# Reading a nanobody interface on a YceI-like protein

The target is an archaeal lipid/polyisoprenoid-binding YceI-like domain-containing protein. Its site lies mostly on β-strands, where acidic side chains mix with lysines and uncharged residues. The binder is a 126-residue nanobody.

Target sequence: MVDTEQQRNWTVDQSHTTVEFSVRHMMISSVKGFFEKVEGEITGSPEKLQDGHAHIRILTGSVSTRDQTRDGHLKSPDFFYSEKYPSMDFVTTEITGKTGNEYLIKGKLTIRDVTKEVTLDGEMEGTIKDPYGNNRFGFSAEGEINREDFGLKWNSVLETGGVMVGTKVKISIHIEAVEKKN

Starting nanobody: QVQLVETGGGLVQPGGSLRLSCTASGFVDSITRQRWVRQAPGKGLEWLSGIPVVSGRTTYADSVKGRFTISRDNAKNTLYLQMNSLQPDDTAVYFCAARVLRVDEDTGEASAYRYWGQGTQVTVSS

The two are predicted to dock like this:
């Protein structure tokens, strides 16, 4: 067994990484969406994630709720304003190990020009060596934000087609990371 | 507080099926994910399967993959485990667990809690 205290570096595998969100809709249902383009850099060991750091960059223009009109509105100045703010960023500030494979992840989330600390409830899903010989690990995290804390206050009945949406946004993230080679 | 109640256990012959249910009550809106765990006689806890509430992305231990299916009805806050092709070594007490994220309104500090049900016995024998 090789004892490595070396800093290990990982890149988010965009094709196997998802960021999903859900918001309540008038007590009847939820509006669900995802971001198609997610980038990120991670440092640390899967065995000691609490000693690591992550920077996740989510491209706001990649939002999809499977409704082109709603997606266009989400990219407009009323929401993400993707032309001016092409990304959202999450940078970890503290990762605390809990029981087993569970973690509490604090980080600074930036949406548009507002940065707030948020906390995610995470789970290490395991490591594998892929068919190309690369080390990979999977990680899932869940959390909740109040969109109005980031200035996302729009909820016009006319613009939503007569639909009111809630202010709490539930977030679910699944990341696959690939270890960088020299 | 979150309360979890498992039902659906029982005696079944090898090759049989059971469906376990776990109904959550109390402070359920803060549940971030749920999982099934079992404890065979004289053994430690074995994680079986998990499901995050928002994504619904299921994960399974190798020992049950292909035979067990986890699902959740978010409207009813009810977690299910469909168990097929049961064998004697599946005999165990099956527990439902929930992770809950709480944020202190005054300080902004977050804490995660784990809640457990009382478990339901599954016995697979001729």
């Amino acid at each position: 067994m090789v004892d490595t205290e070396q800093q290990r570096n990982w890149t988010v595998d965009q094709s196997h990484t998802t960021v999903e969100f859900s918001v309540r809709h008038m007590m009847i249902s939820s509006v669900k969406g995802f971001f198609e383009k997610v980038e990120g850099e991670i440092t640390g060991s899967p065995e000691k994630l609490q000693d690591g750091h992550a920077h996740i960059r989510i491209l706001t223009g990649s939002v999809s709720t499977r409704d082109q009109t709603r997606d266009g509105h989400l990219k407009s100045p009323d929401f993400f304003y993707s032309e001016k703010y092409p990304s959202m960023d999450f940078v970890t500030t503290e990762i605390t190990g809990k029981t087993g494979n569970e973690y509490l992840i604090k980080g600074k989330l930036t949406i548009r020009d507002v940065t707030k600390e948020v906390t995610l409830d995470g789970e290490m899903e395991g490591t594998i060596k892929d068919p190309y010989g690369n080390n990979r690990f999977g990680f899932s995290a869940e959390g909740e934000i109040n969109r109005e804390d980031f200035g996302l206050k729009w909820n016009s009945v006319l613009e939503t087609g007569g639909v009111m949406v809630g202010t709490k946004v539930k977030i679910s993230i699944h990341i696959e990371a690939v270890e960088k080679k020299n | 507080q979150v309360q979890l109640v498992e039902t659906g256990g029982g005696l079944v012959q090898p090759g049989g099926s059971l469906r376990l249910s776990c109904t959550a009550s109390g402070f359920v809106d803060s549940i971030t994910r749920q999982r099934w765990v079992r404890q065979a006689p004289g053994k430690g806890l074995e994680w079986l399967s998990g499901i995050p509430v928002v994504s619904g992305r299921t994960t399974y231990a190798d020992s049950v993959k292909g035979r067990f299916t986890i699902s959740r009805d978010n409207a009813k806050n009810t977690l299910y485990l469909q168990m097929n092709s049961l064998q004697p070594d599946d005999t165990a007490v099956y527990f439902c667990a929930a992770r809950v994220l709480r944020v202190d309104e005054d300080t902004g500090e977050a804490s995660a809690y784990r809640y457990w049900g009382q478990g339901t016995q599954v016995t697979v024998s001729s």

All structures and outcomes here come from computation, not from measurement. Numbering runs sequentially along each chain and follows no antibody scheme. Each step makes its swaps on the baseline, the best design so far.

## The CDR loops across the strands

Step 1. Does swapping S to N at position 55 and A to G at position 112 reduce the binder's hold on the target?

Result: Yes, the predicted hold is greatly reduced, and the baseline stays. In CDR2, S55 hydrogen-bonds to target S172, while A112 in CDR3 only grazes target L104 and D121. The variant cannot be placed reliably. Asparagine may fit poorly or glycine may loosen the loop, but the effects cannot be separated.

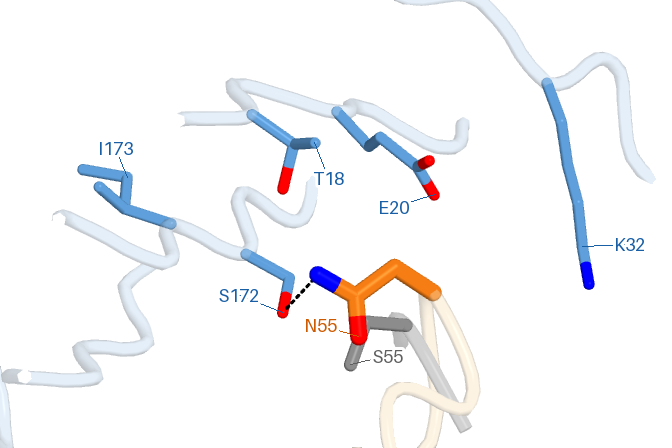
S to N at position 55, with the old side chain gray, the new one orange and target residues, including E20, K32 and S172, blue. The close-ups each come from a single predicted structure, whose polar contacts are dashed; the text counts only contacts that most of the models share.

Step 2. Does A to I at position 110 disrupt association with the target?

Result: Yes, modelled association is severely disrupted, so the swap is dropped. A110 in CDR3 rests against target T119, whereas the isoleucine variant has no dependable pose. A spot that suits a methyl group may lack room for a branched side chain.

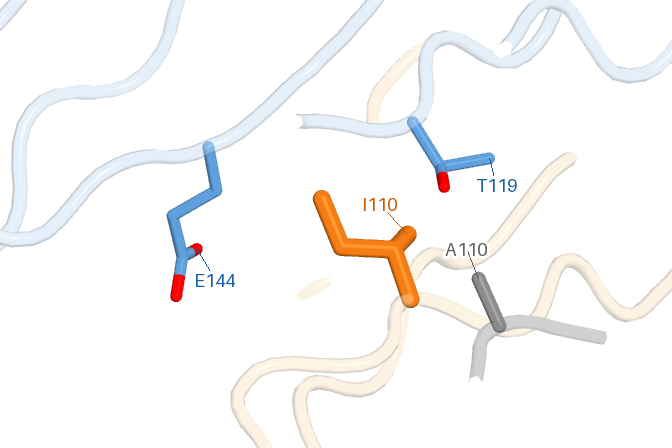
A to I at position 110, with target T119 and E144.

Step 3. Does R to G at position 33 give the target a stronger partner than the baseline?

Result: No, a much weaker one is predicted, and R33 stays. This CDR1 arginine forms salt bridges with target D121 and E123 and hydrogen-bonds to the target backbone at D121 and G122. Glycine has no side chain to do either job, which plausibly explains why no convincing complex emerges.

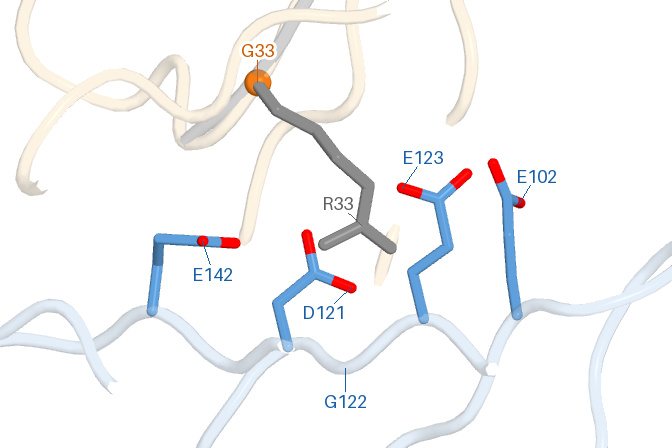
R to G at position 33, laid onto the baseline pose, with target D121, G122 and E123.

Step 4. What are R to P at position 33 and R to K at position 57 likely to do to binding?

Result: They are predicted to diminish it sharply, and neither is kept. R33 serves the acidic patch just described, while R57 in CDR2 pairs with target E125 and both touches and hydrogen-bonds to target H174. The variant's placement is uncertain. Proline removes a charge and constrains the backbone, and lysine lacks arginine's flat hydrogen-bonding group, so either could contribute.

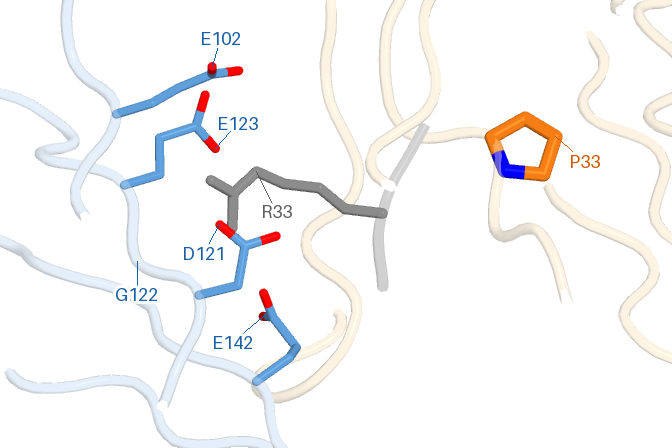
R to P at position 33, laid onto the baseline pose, with target D121, G122 and E123.

## Around target E142 and S172

Step 5. Would a variant with V to T at position 28 and T to R at position 32 bind more weakly than the baseline, or more strongly?

Result: More weakly, by prediction, so the baseline stands. Within CDR1, V28 has no lasting target contact, while T32 hydrogen-bonds to target D121 and leans on target E142. Arginine might seem suited to these acids, yet no reliable pose results. Its length may be the obstacle, though an effect from position 28 cannot be excluded.

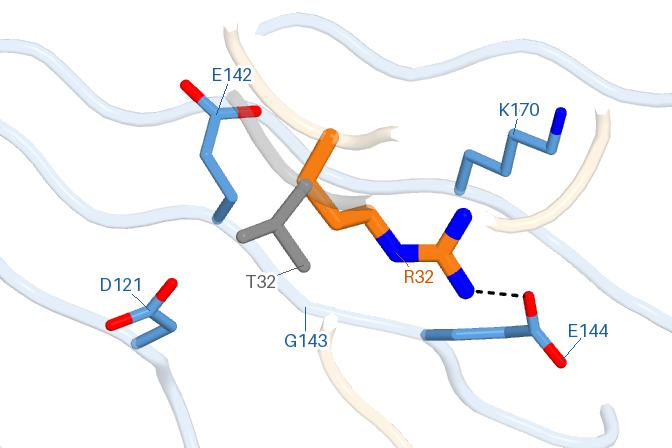
T to R at position 32, with target D121, E142 and K170.

Step 6. Does swapping P to N at position 52 and S to W at position 111 loosen the binder's hold?

Result: Yes, the computed hold is far looser, and both swaps are discarded. P52 in CDR2 sits against target E142, and S111 in CDR3 just brushes target L104. The new contacts cannot be read with confidence. Asparagine may pack less well than proline, or tryptophan may be too bulky.

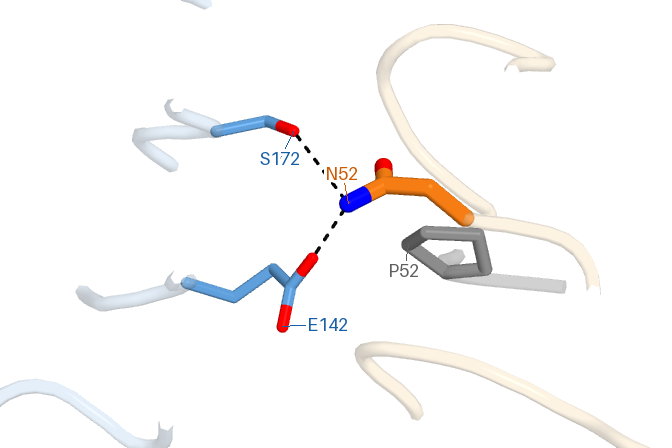
P to N at position 52, with target E142 and S172.

Step 7. Do S to N at position 55 and A to W at position 112 disrupt association?

Result: Yes, predicted association is badly disrupted, leaving the baseline unchanged. No trustworthy pose shows what replaces the S55 hydrogen bond to target S172 or the light touch of A112 on target L104 and D121. Asparagine is shared with step 1, making it a suspect, but position 112 could equally disfavor both glycine and tryptophan.

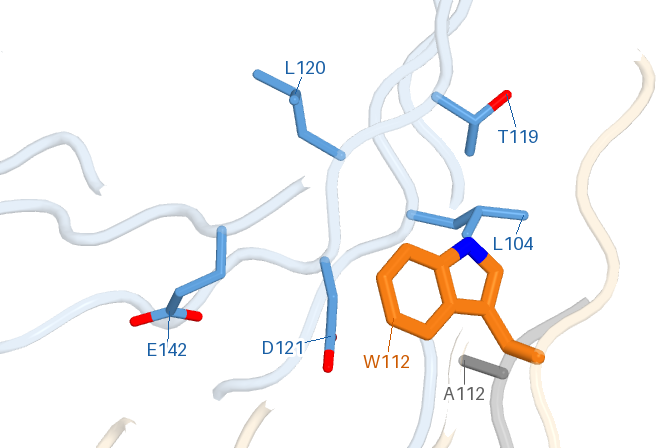
A to W at position 112, with target L104, T119 and D121.

Step 8. Does T to M at position 32 give the target a stronger partner?

Result: Yes, a stronger partner is predicted, and it becomes the baseline. Threonine's hydrogen bond to target D121 is lost, but methionine keeps the packing against target E142 and extends it to G143. A flexible, uncharged side chain can lie along glutamate's carbon atoms and the neighboring backbone, which seems to outweigh the lost bond.

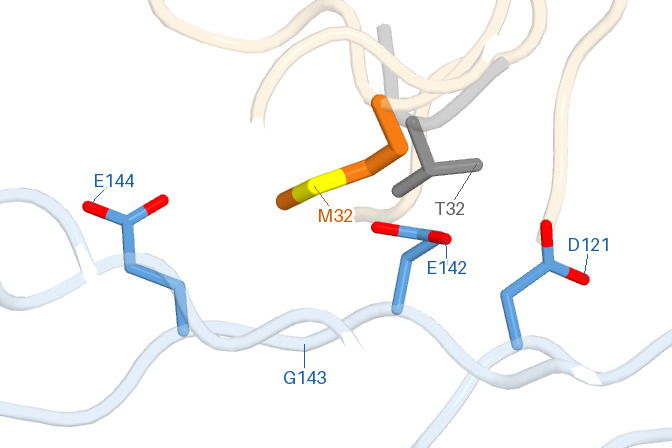
T to M at position 32, with target D121, E142 and G143.

Step 9. What are P to I at position 52 and S to D at position 111 likely to do to binding?

Result: They are expected to enhance it, and both join the baseline. I52 lies against target E142 as proline did. S111 has no steady contact, whereas D111 forms a salt bridge with target K98. Elsewhere, binder R33 gains packing on target E142 and a hydrogen bond to the backbone of target S140, while binder V54 loses contact with target S22 and binder S55 loses its bond to target S172. The new charge pair is an appealing explanation, but neither swap is tested alone.

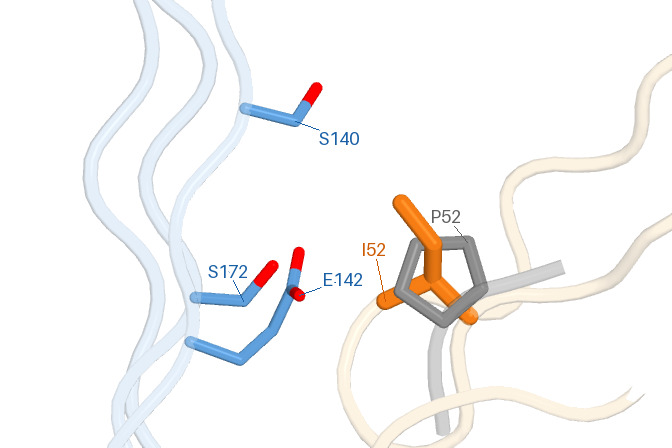
P to I at position 52, with target S140, E142 and S172.

Step 10. Would M to R at position 32 with I to P at position 52 make binding weaker or stronger?

Result: Much weaker, the model suggests, so M32 and I52 remain. Both nestle against target E142, with M32 also reaching target G143, and the variant finds no clear pose. Proline is compatible with the earlier baselines, so suspicion falls more on arginine, without proof.

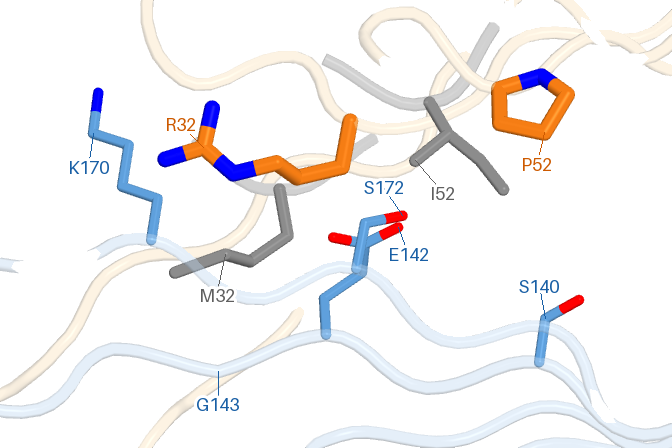
M to R at position 32 and I to P at position 52, with target E142, G143 and K170.

## The salt bridges and the packing beside them

Step 11. Does swapping R to N at position 35 and L to S at position 101 reduce the binder's hold?

Result: Yes, the predicted hold falls steeply, and the pair is set aside. R35 in CDR1 forms salt bridges with target E102 and E123, and L101 in CDR3 presses on target T119. The variant has no well-defined placement. Lost charge, lost nonpolar surface or both could be responsible.

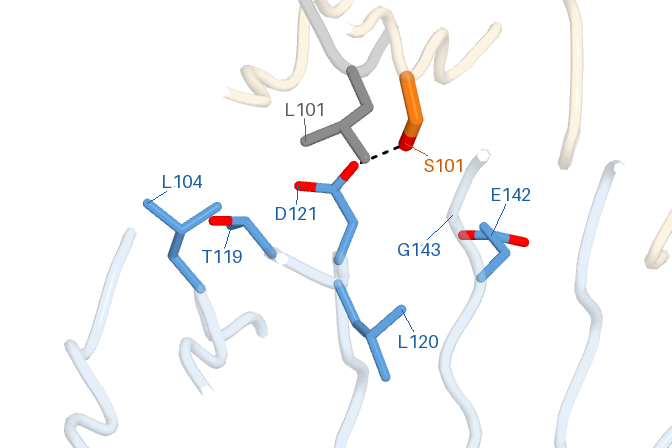
L to S at position 101, with target T119, L120 and D121.

Step 12. Do R to D at position 35 and R to K at position 114 disrupt association?

Result: Yes, computed association suffers heavily, and the baseline stays. Where R35 attracts target E102 and E123, D35 puts a negative charge near target E123. In CDR3, K114 preserves arginine's salt bridge to target E102. The pose shifts: binder R99 gains a bridge to target E123, binder D111 loses target K98, and binder R33 loses its bond to target S140. Repulsion is a reasonable explanation, although the lysine may contribute.

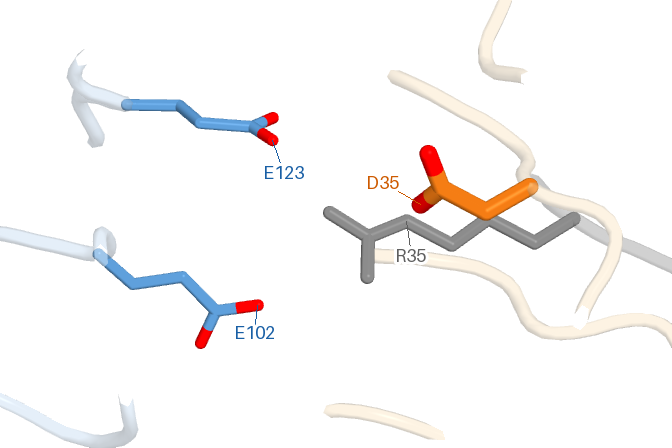
R to D at position 35, with target E102 and E123.

Step 13. Do M to R at position 32 and I to S at position 52 give the target a stronger partner?

Result: No, the prediction is a far weaker one, and neither swap is retained. M32 and I52 cover target E142 in the baseline, but their replacements cannot be located reliably. As in step 10, uncharged packing may suit this spot better than an added opposite charge, and serine offers little packing surface.

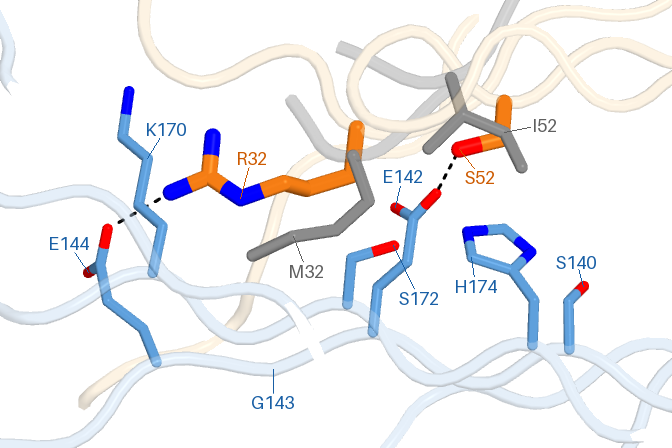
M to R at position 32 and I to S at position 52, with target S140, E142 and G143.

Step 14. What is R to T at position 57 likely to do to binding?

Result: It is expected to diminish binding greatly, so R57 is kept. Arginine bridges to target E125 and lies against target H174, while the threonine variant yields no credible pose. This lone swap suggests that the position needs reach, positive charge or both.

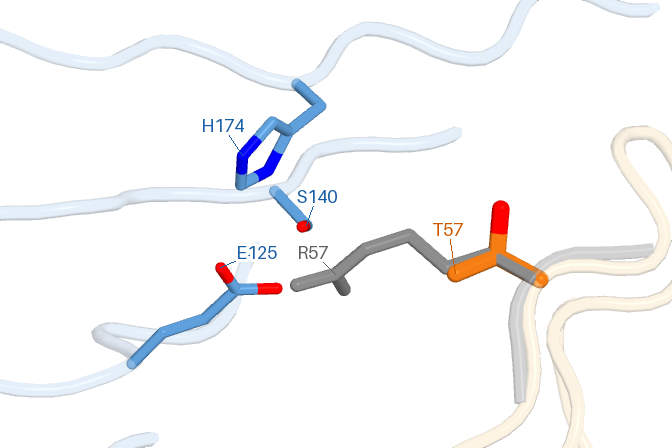
R to T at position 57, laid onto the baseline pose, with target E125, S140 and H174.

Step 15. Would the variant with R to K at position 114 bind more weakly than the baseline, or more strongly?

Result: Far more weakly, according to the prediction, and lysine is rejected. R114 forms a salt bridge with target E102, but this variant has no settled pose. Lysine retains the charge and makes that same bridge in step 12, so the contacts do not explain the loss.

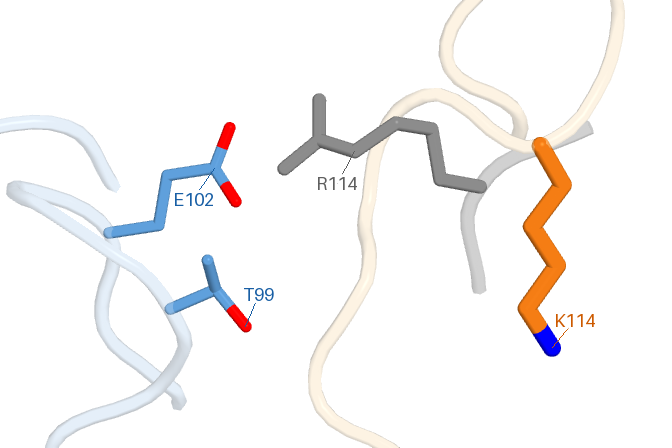
R to K at position 114, with target T99 and E102.

## CDR1 and its neighboring loops

Step 16. Does swapping V to T at position 28 and M to T at position 32 weaken the binder's hold?

Result: Yes, the modelled hold is much weaker, so the baseline stands. V28 still has no steady target contact, M32 lies along target E142 and G143, and the variant cannot be positioned with confidence. Losing methionine's packing would agree with step 8, though position 28 might also affect the loop's shape.

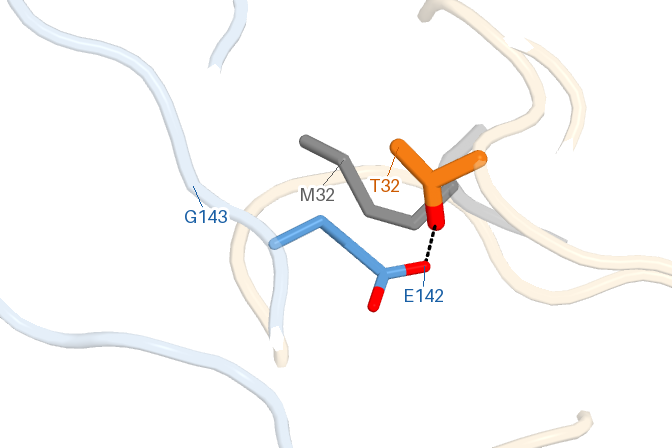
M to T at position 32, with target E142 and G143.

Step 17. Does R to G at position 35 disrupt association?

Result: Yes, predicted association is disrupted, and R35 stays. Its salt bridges to target E102 and E123 disappear, glycine makes no lasting contact, and binder M32 loses touch with target G143. The setback is smaller than in steps 11 and 12, but those include other swaps. This step isolates position 35 and suggests that its charge pairing helps.

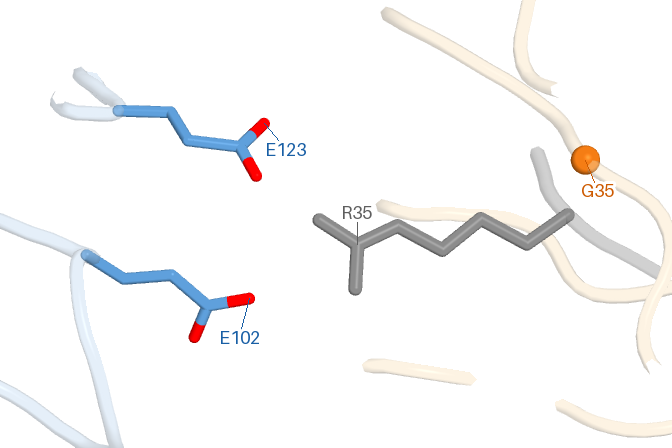
R to G at position 35, with target E102 and E123.

Step 18. Do V to L at position 54 and R to E at position 114 give the target a stronger partner?

Result: Yes, a stronger partner is predicted, and both swaps are carried forward. In CDR2, L54 keeps valine's backbone hydrogen bond to target K32 and its packing on target K170 and S172, while also reaching target F21, S22 and I171. E114 trades the salt bridge with target E102 for a close approach of like charges, and binder R33 loses its bond to target S140 and its packing on target E142. Leucine's broader packing may outweigh these costs, but neither swap is isolated.

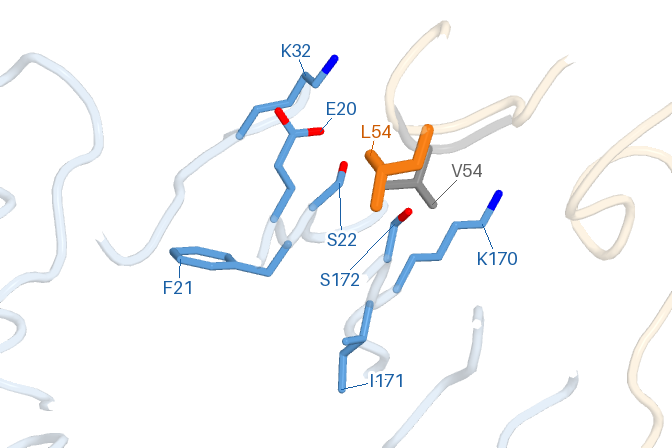
V to L at position 54, with target F21, S22, K32, K170, I171 and S172.

## The whole interface

The best design is the one from step 18, predicted to be far better than the start. It carries M32, I52, L54, D111 and E114.

Final nanobody: QVQLVETGGGLVQPGGSLRLSCTASGFVDSIMRQRWVRQAPGKGLEWLSGIIVLSGRTTYADSVKGRFTISRDNAKNTLYLQMNSLQPDDTAVYFCAARVLRVDEDTGEADAYEYWGQGTQVTVSS

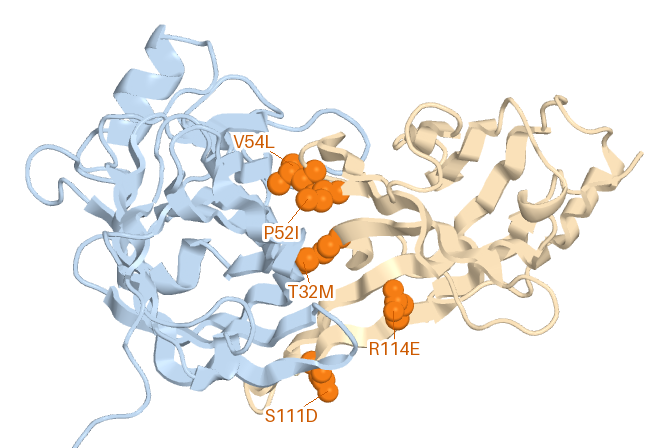
The final complex, with the target pale blue, the binder pale orange and side chains that differ from the start as orange spheres.

The predictions favor a binder that meets the target's acids with arginines: R33 at target D121 and E142, R35 at target E102, and R57 at target E125 and H174. Replacing any of these alone with a small neutral residue lowers predicted binding. Binder R99 also bridges to target E102 and D121, though no step tests it.

Alongside those charges, the predictions favor nonpolar packing, most clearly M32 against target E142 and G143. They also favor small A110 over isoleucine at target T119. I52 at target E142, L54 near target F21 and I171, and acidic D111 opposite target K98 all belong to improved designs, but each arrives with another swap.

The predictions argue against trimming the arginines at 33, 35 and 57 and, on the evidence of paired swaps, against arginine at 32, aspartate at 35 and asparagine at 55. Position 114 remains unresolved: lysine fares poorly, yet glutamate is tolerated alongside L54, so charge alone is an unreliable guide there.